Q: What surface does this minibinder cover on its target, large ribosomal subunit protein bL17?

The target sequence is: MIKSHHRKKLSRTSSHRRALLKNLAESLFLHEKIETTLSKAKELVSYSDRIITAARPNDVNARRAVSRHIQNEQIRKKIFDVLVPRYQERKGGYTKVYKTGFRRGDQAETALVKLVS

The starting binder is: GVEEVRRRIREFPPLQPELFRPILEGLLDERSVENMLDALRQTSDPEEWIEVFEVIYRRREERRQ

Modelled complex:
């Protein structure tokens, strides 16, 4: 009666996109830079800013909130031990985006995302 | 190439982004040039500049001009 197969495809597509975004954020926090398309870079900026903002209180609730997004324990430790102290005087805008040209073939615009030092 | 840009960045700090406008105009479209200059104005770190230019040159090579 109901076509659940189509709904599963849409849900899996959204799950794959969310998983990609989590992986991009982990790479950004670990390496403090990442190259991606401009479209993904814009999503990453919003997502990573949200995570750092959630981490700022550095209390139990903050650690729980960050753990929903960042599964790697070393990266969570870096967020709280290194990044939160680094950004104590900054209110948002923890990343920079550089438009770096276009990809070969499909002309997707590319970007370099870096954490603010 | 990128090697010459790298040398200039390391040898002549502090950097003025406008001096690199002609190079960026040869590498990027007009909107990207202005975005890049604005972003570079927000940093004085020569190594960050070098990282940015290395990515730009690599993307240019990938386009197979």

A: The surface in question is a stretch of beta strands and an adjoining loop, mixing charged and aromatic side chains. Every complex here is a model, and every outcome is computed from it rather than measured. Each design is compared with the parent, the best so far. The starting binder has no reliable placement on the target.

Q: What does Arg58His do in the binder's fourth helix?

A: It gives a poorer predicted binder, so Arg58 stays. The substitution shortens the side chain and largely removes its charge, but neither design docks convincingly, so contacts cannot explain the result.

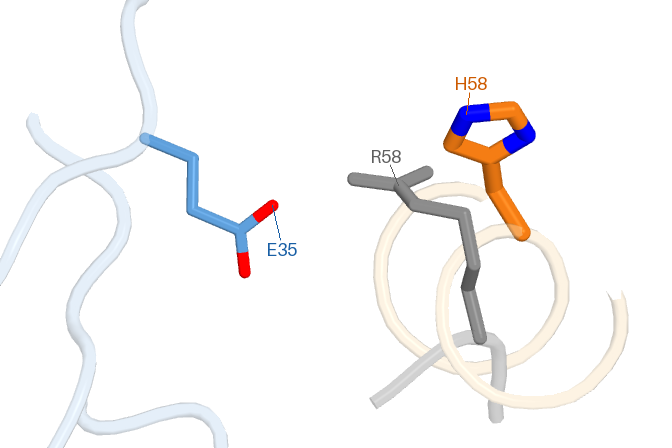
Arg58His is shown near target Glu35, with the old side chain gray, the new one orange and the target blue. Here and below, any dashes link polar atoms that lie close in one sampled model; the text goes by what most predictions agree on, which may be fewer bonds.

Q: And Arg63Lys, farther along that helix?

A: This is computed to be unfavorable and is dropped. Lysine keeps the charge but lacks arginine's broad, flat tip. With both placements uncertain, the cause remains open.

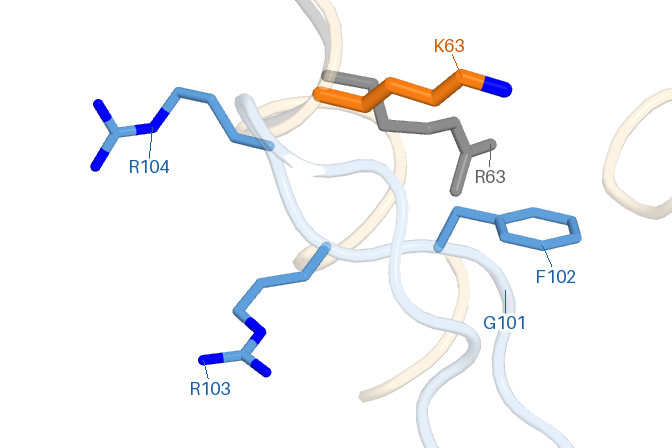
Arg63Lys appears with target Gly101, Phe102, Arg103 and Arg104.

Q: What about Arg31Glu in the third helix?

A: The design is a better predicted binder and becomes the parent. It now takes a defined position, with binder Glu31 forming a salt bridge to target Lys99. Reversing the charge plausibly turns repulsion from this lysine-rich surface into attraction.

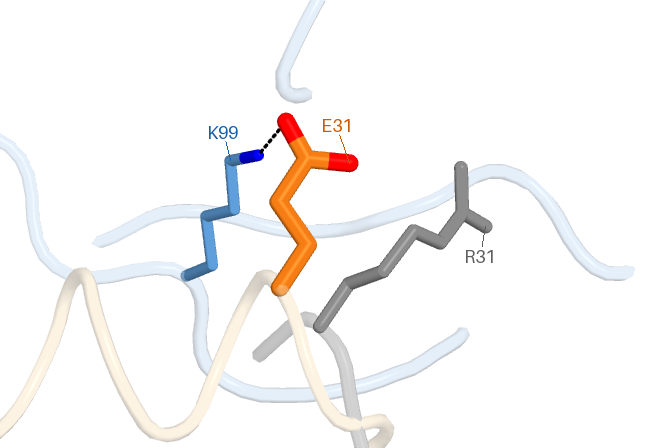
Arg31Glu is drawn beside target Lys99.

Q: How does Glu48Ile fare in the fourth helix?

A: It is computed to be strongly unfavorable. In the parent, Glu48 forms a salt bridge with target Lys96, hydrogen-bonds to target Tyr98 and rests against target Lys114. Isoleucine offers neither charge nor hydrogen bonding, which probably explains why the design loses its defined placement.

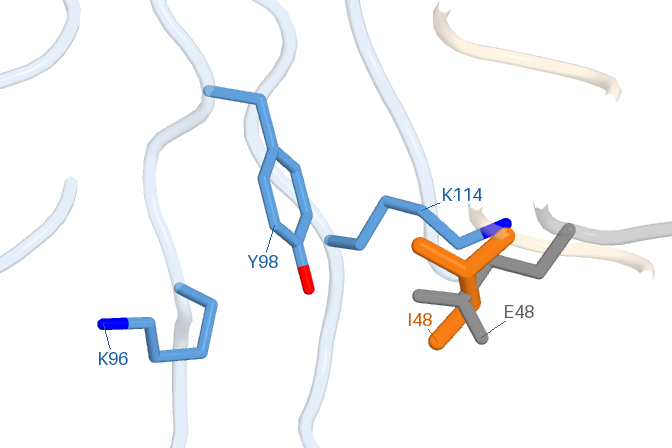
Target Lys96, Tyr98 and Lys114 accompany Glu48Ile.

Q: What happens with Met36Tyr in the third helix?

A: The result is a much poorer predicted binder. Binder Met36 lies against target Tyr98, whereas the tyrosine design finds no convincing fit. A rigid ring may be too bulky where flexible methionine can adapt.

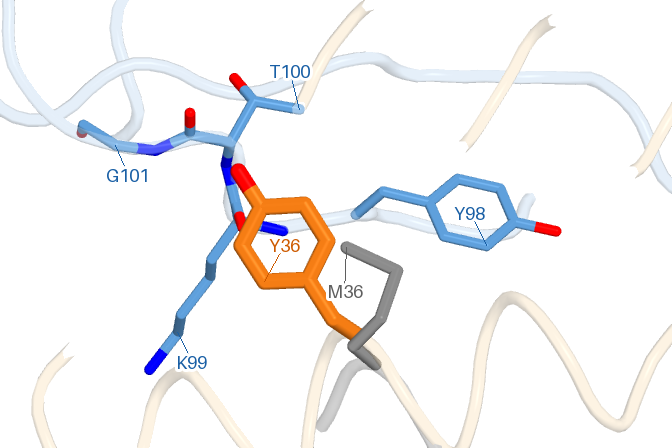
Met36Tyr is overlaid on the parent's pose, near target Tyr98, Lys99, Thr100 and Gly101.

Q: And Val55His in the fourth helix?

A: That is computed to be very unfavorable. Binder Val55 nestles against target Glu35 and Thr100, and with histidine the docking becomes uncertain. The space seems suited to a compact, nonpolar side chain.

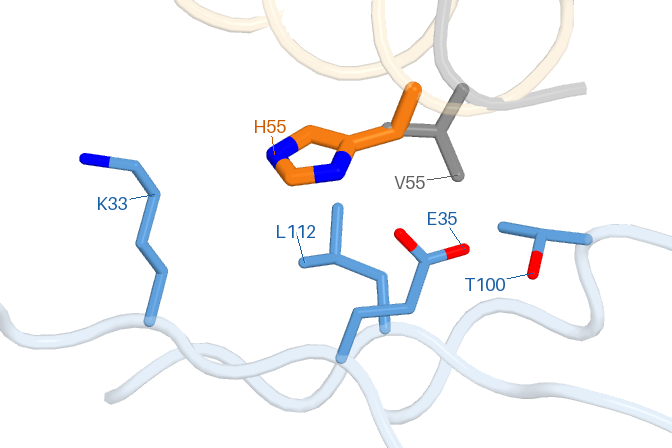
Val55His is shown among target Lys33, Glu35, Thr100 and Leu112.

Q: What comes of Leu15Asp, in a binder loop?

A: Predicted binding is essentially unchanged, and the parent keeps Leu15. Neither side chain touches the target consistently, which may be why such different chemistry is tolerated.

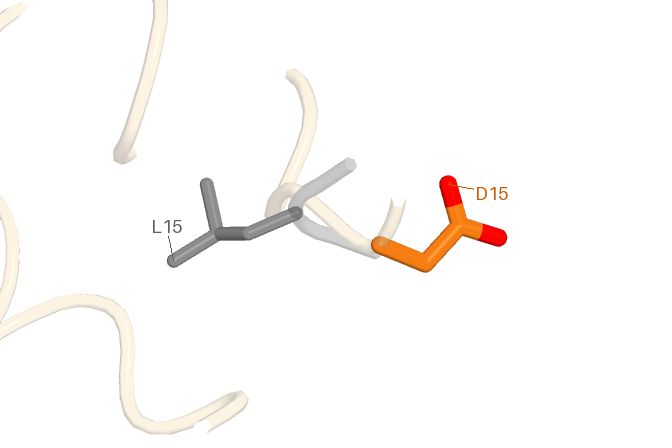
Leu15Asp is shown with no target residue close enough to draw.

Q: How about Arg59Glu in the fourth helix?

A: It makes a far poorer predicted binder. Binder Arg59 has a salt bridge with target Glu35, and the reversal leaves no dependable placement, presumably because like charges would face each other. Although the target has many lysines, this spot appears to call for a positive partner.

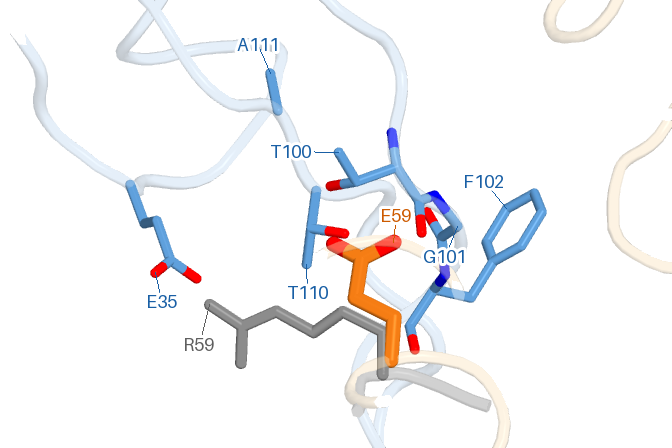
Arg59Glu is overlaid on the parent's pose, near target Glu35, Thr100, Phe102 and Thr110.

Q: What does Gln65Arg do at the binder's C-terminus?

A: It is computed to be about neutral and is not kept. Gln65 makes a backbone hydrogen bond to target Arg104, while arginine only grazes that residue. Elsewhere, binder Ser32 gains a hydrogen bond to target Glu109, so the changes may offset each other.

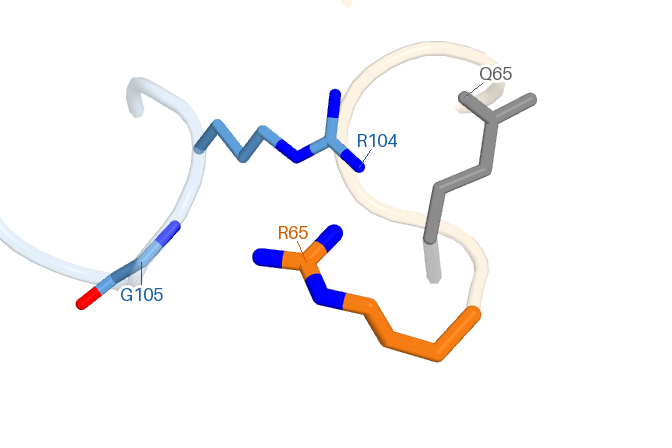
Gln65Arg appears beside target Arg104 and Gly105.

Q: And Gly26Ala in the second helix?

A: This is a much better predicted binder and the new parent. Neither residue has a lasting target contact, but the interface shifts. Binder Gln42 gains a hydrogen bond to the backbone of target Val97 and settles against target Tyr98. Binder Glu31 trades its salt bridge with target Lys99 for contact with target Phe102, and binder Met36 leaves target Tyr98. Alanine favors helices far more than glycine does, so it may act by steadying the fold.

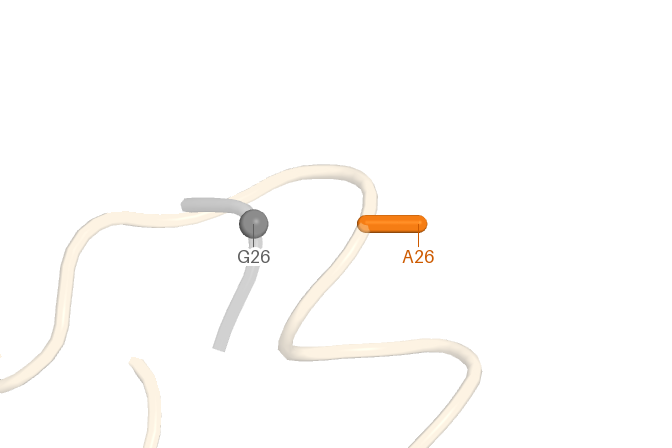
Gly26Ala is shown with the old binder laid onto the new pose and no target residue within drawing range.

Q: How does Ser32Ala turn out in the third helix?

A: It is computed to be strongly unfavorable, so serine stays. Ser32 has no persistent target contact, while alanine leans on target Lys99. Binder Leu28 meets target Thr100, binder Asn35 hydrogen-bonds to the backbone of target Lys99, and binder Met36 returns to target Tyr98. However, binder Glu31 leaves target Phe102, and binder Gln42 releases target Val97 and Tyr98. The added contacts apparently come at the cost of a better arrangement.

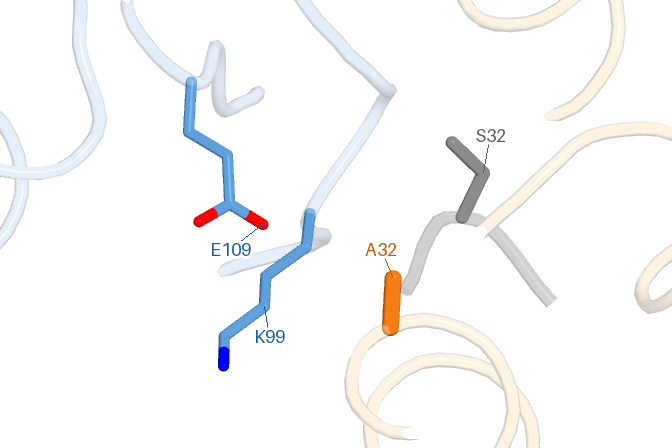
Ser32Ala is shown near target Lys99 and Glu109, with the old binder laid onto the new pose.

Q: What about Leu37Arg and Asp38Glu in the third helix, together with Trp49Val in the fourth?

A: The combination is computed to be favorable, and all three pass into the parent. None of these positions holds a steady target contact before or after, so contacts do not explain the gain. Helix stability or packing within the binder may change, but no single substitution can be credited.

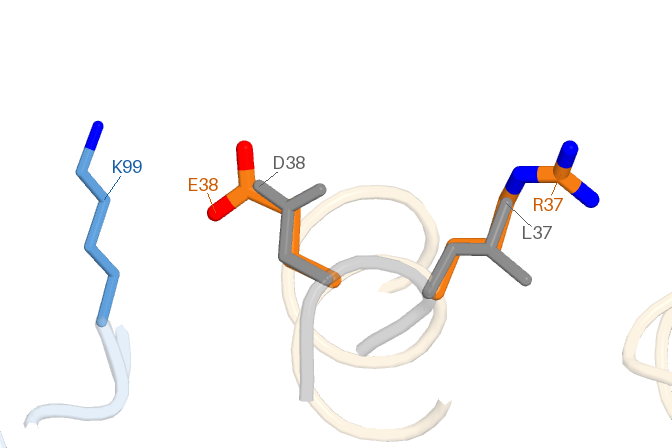
Asp38Glu and Leu37Arg are drawn with target Lys99.

Q: And Leu28Asp, in the loop before the third helix?

A: Predicted binding stays about level, and Leu28 remains. Neither residue engages the target consistently. Binder Arg63 loses its contact with target Phe102, apparently at little cost.

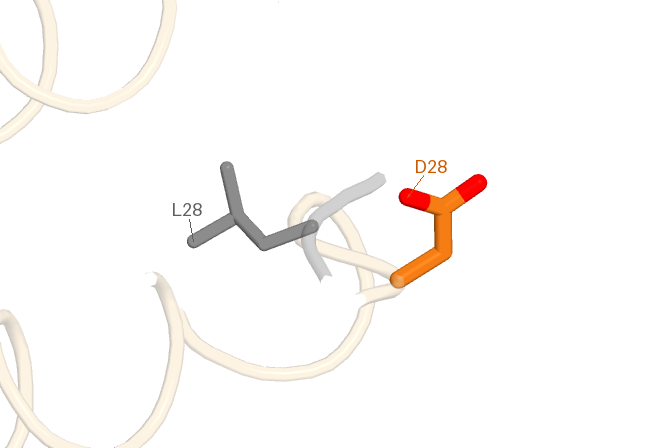
Leu28Asp is shown without target residues, as none is close enough.

Q: What does Val52Tyr do in the fourth helix?

A: It yields a much poorer predicted binder. Valine sits against target Tyr98. Tyrosine keeps that contact, extends to target Lys99 and Thr100, and hydrogen-bonds to the Lys99 backbone. Binder Glu48 also gains a salt bridge with target Lys114, and binder Arg59 touches target Thr110. These gains do not account for the outcome; the larger ring may strain a fit that suits valine.

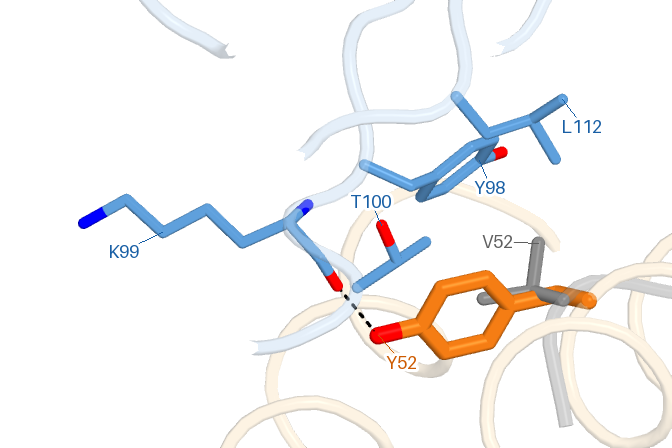
Val52Tyr appears with target Tyr98, Lys99, Thr100 and Leu112.

Q: How do Thr43Val, Glu48Asp and Val52Leu fare together?

A: They are computed to be highly unfavorable. In the parent, loop residue Thr43 and fourth-helix residues Glu48 and Val52 all touch target Tyr98, with Glu48 also reaching target Lys96 and Lys114. The new design has no reliable placement. Each substitution looks mild, but losing a hydroxyl, shortening an acid or enlarging a hydrophobic group could upset this cluster, and their effects cannot be separated.

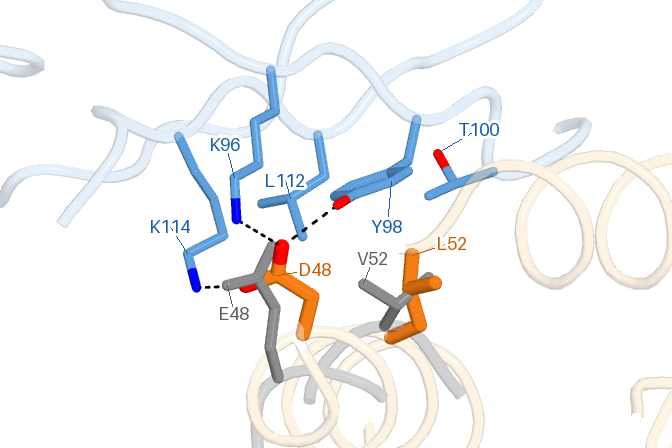
Glu48Asp and Val52Leu are shown with target Lys96, Tyr98, Thr100, Leu112 and Lys114.

Q: What about Gln42Tyr in the third helix?

A: The design is a poorer predicted binder. Glutamine hydrogen-bonds to the backbone of target Val97 and lies against target Tyr98, whereas tyrosine only brushes target Lys96 and Tyr98. A new salt bridge from binder Glu48 to target Lys114 does not seem to compensate. The slender amide probably reaches the strand's backbone more easily than a ring can.

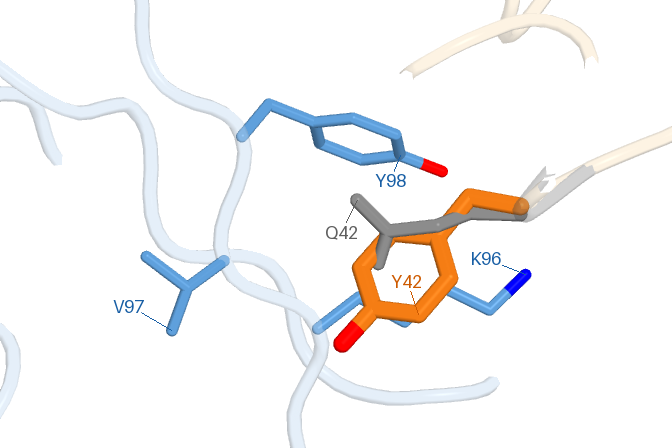
Gln42Tyr is drawn beside target Lys96, Val97 and Tyr98.

Q: And the binder substitutions Asn35Glu, Glu51Tyr and Val55Lys, across the third and fourth helices?

A: Together they are computed to be very unfavorable. In the parent, Asn35 touches target Lys99, Glu51 forms salt bridges with target Lys33 and Lys114, and Val55 meets target Glu35 and Thr100. The new design docks uncertainly. Losing the Glu51 charge is a plausible cause, as is a long polar side chain at position 55, echoing Val55His, but neither is isolated here.

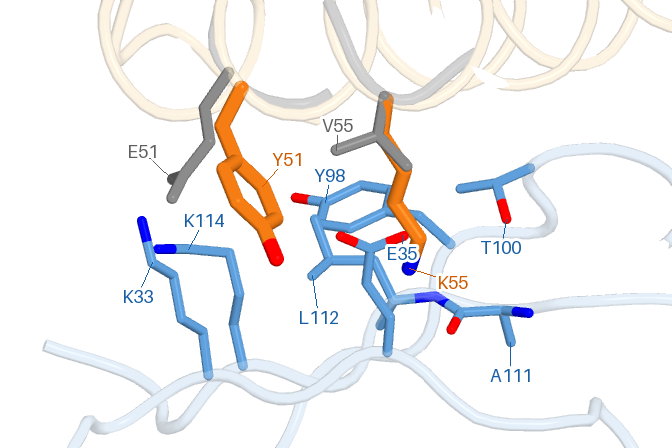
Glu51Tyr and Val55Lys are overlaid on the parent's pose, near target Lys33, Glu35, Thr100 and Lys114.

Q: What happens with Ala39Tyr, Glu48Ser and Ile56Val, in those same helices?

A: This is a far poorer predicted binder, and the parent stands. Binder Tyr39 keeps alanine's contact with target Tyr98 and adds a hydrogen bond to the backbone of target Lys99. Binder Val56 touches target Thr100, as isoleucine does. Binder Ser48 touches and hydrogen-bonds to target Lys114 but lacks glutamate's links to target Lys96 and Tyr98. Binder Asn35 and Gln42 lose their contacts too. The missing glutamate is a reasonable suspect given Glu48Ile, though the other substitutions may contribute.

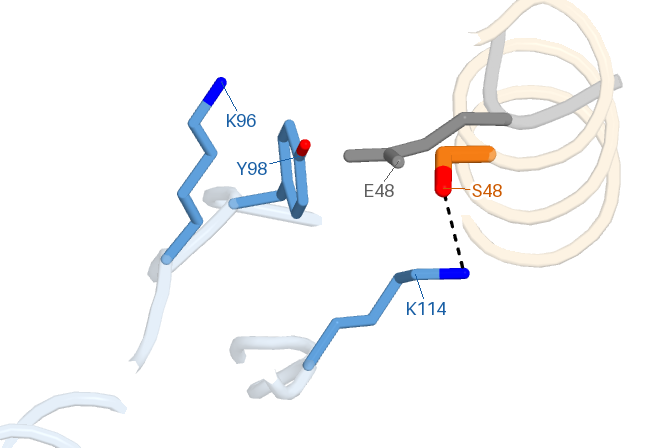
Glu48Ser appears with target Lys96, Tyr98 and Lys114.

Q: Which design is best overall?

A: It carries Gly26Ala, Arg31Glu, Leu37Arg, Asp38Glu and Trp49Val, and is a much better predicted binder than the start, with a confidently modeled interface.

Its sequence is: GVEEVRRRIREFPPLQPELFRPILEALLDEESVENMREALRQTSDPEEVIEVFEVIYRRREERRQ

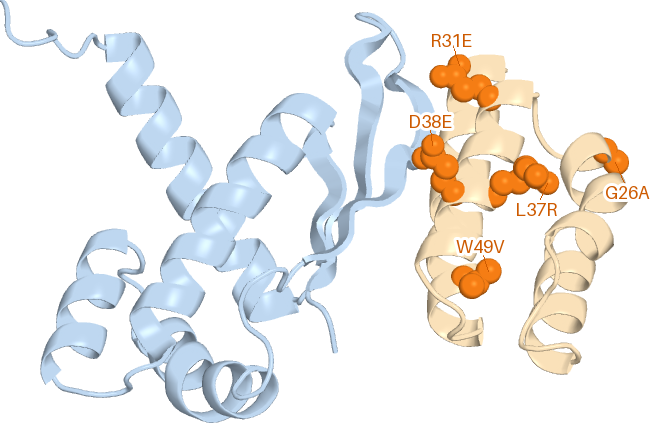
The final complex shows the target in pale blue and the binder in pale orange, with substituted side chains as orange spheres.

Q: So what does this target want from a binder?

A: The predictions favor helices laid against its strands, with compact side chains in the middle: binder Ala39, Thr43 and Val52 around target Tyr98, and binder Val55 and Ile56 against target Thor100. Around these they favor matched charges, with binder Glu48 reaching target Lys96, binder Glu51 pairing with target Lys33 and Lys114, and binder Arg58 and Arg59 facing target Glu35. Binder Gln42 supplies an amide for the target backbone, binder Glu31 and Arg63 lie against target Phe102, and helix-friendly Ala26 appears to help from outside the interface.

The predictions argue against bulky rings at binder positions 36, 42, 52 and 55, replacing Glu48, reversing the charge of Arg59, and putting alanine at position 32. Extra contacts alone do not make a better predicted binder.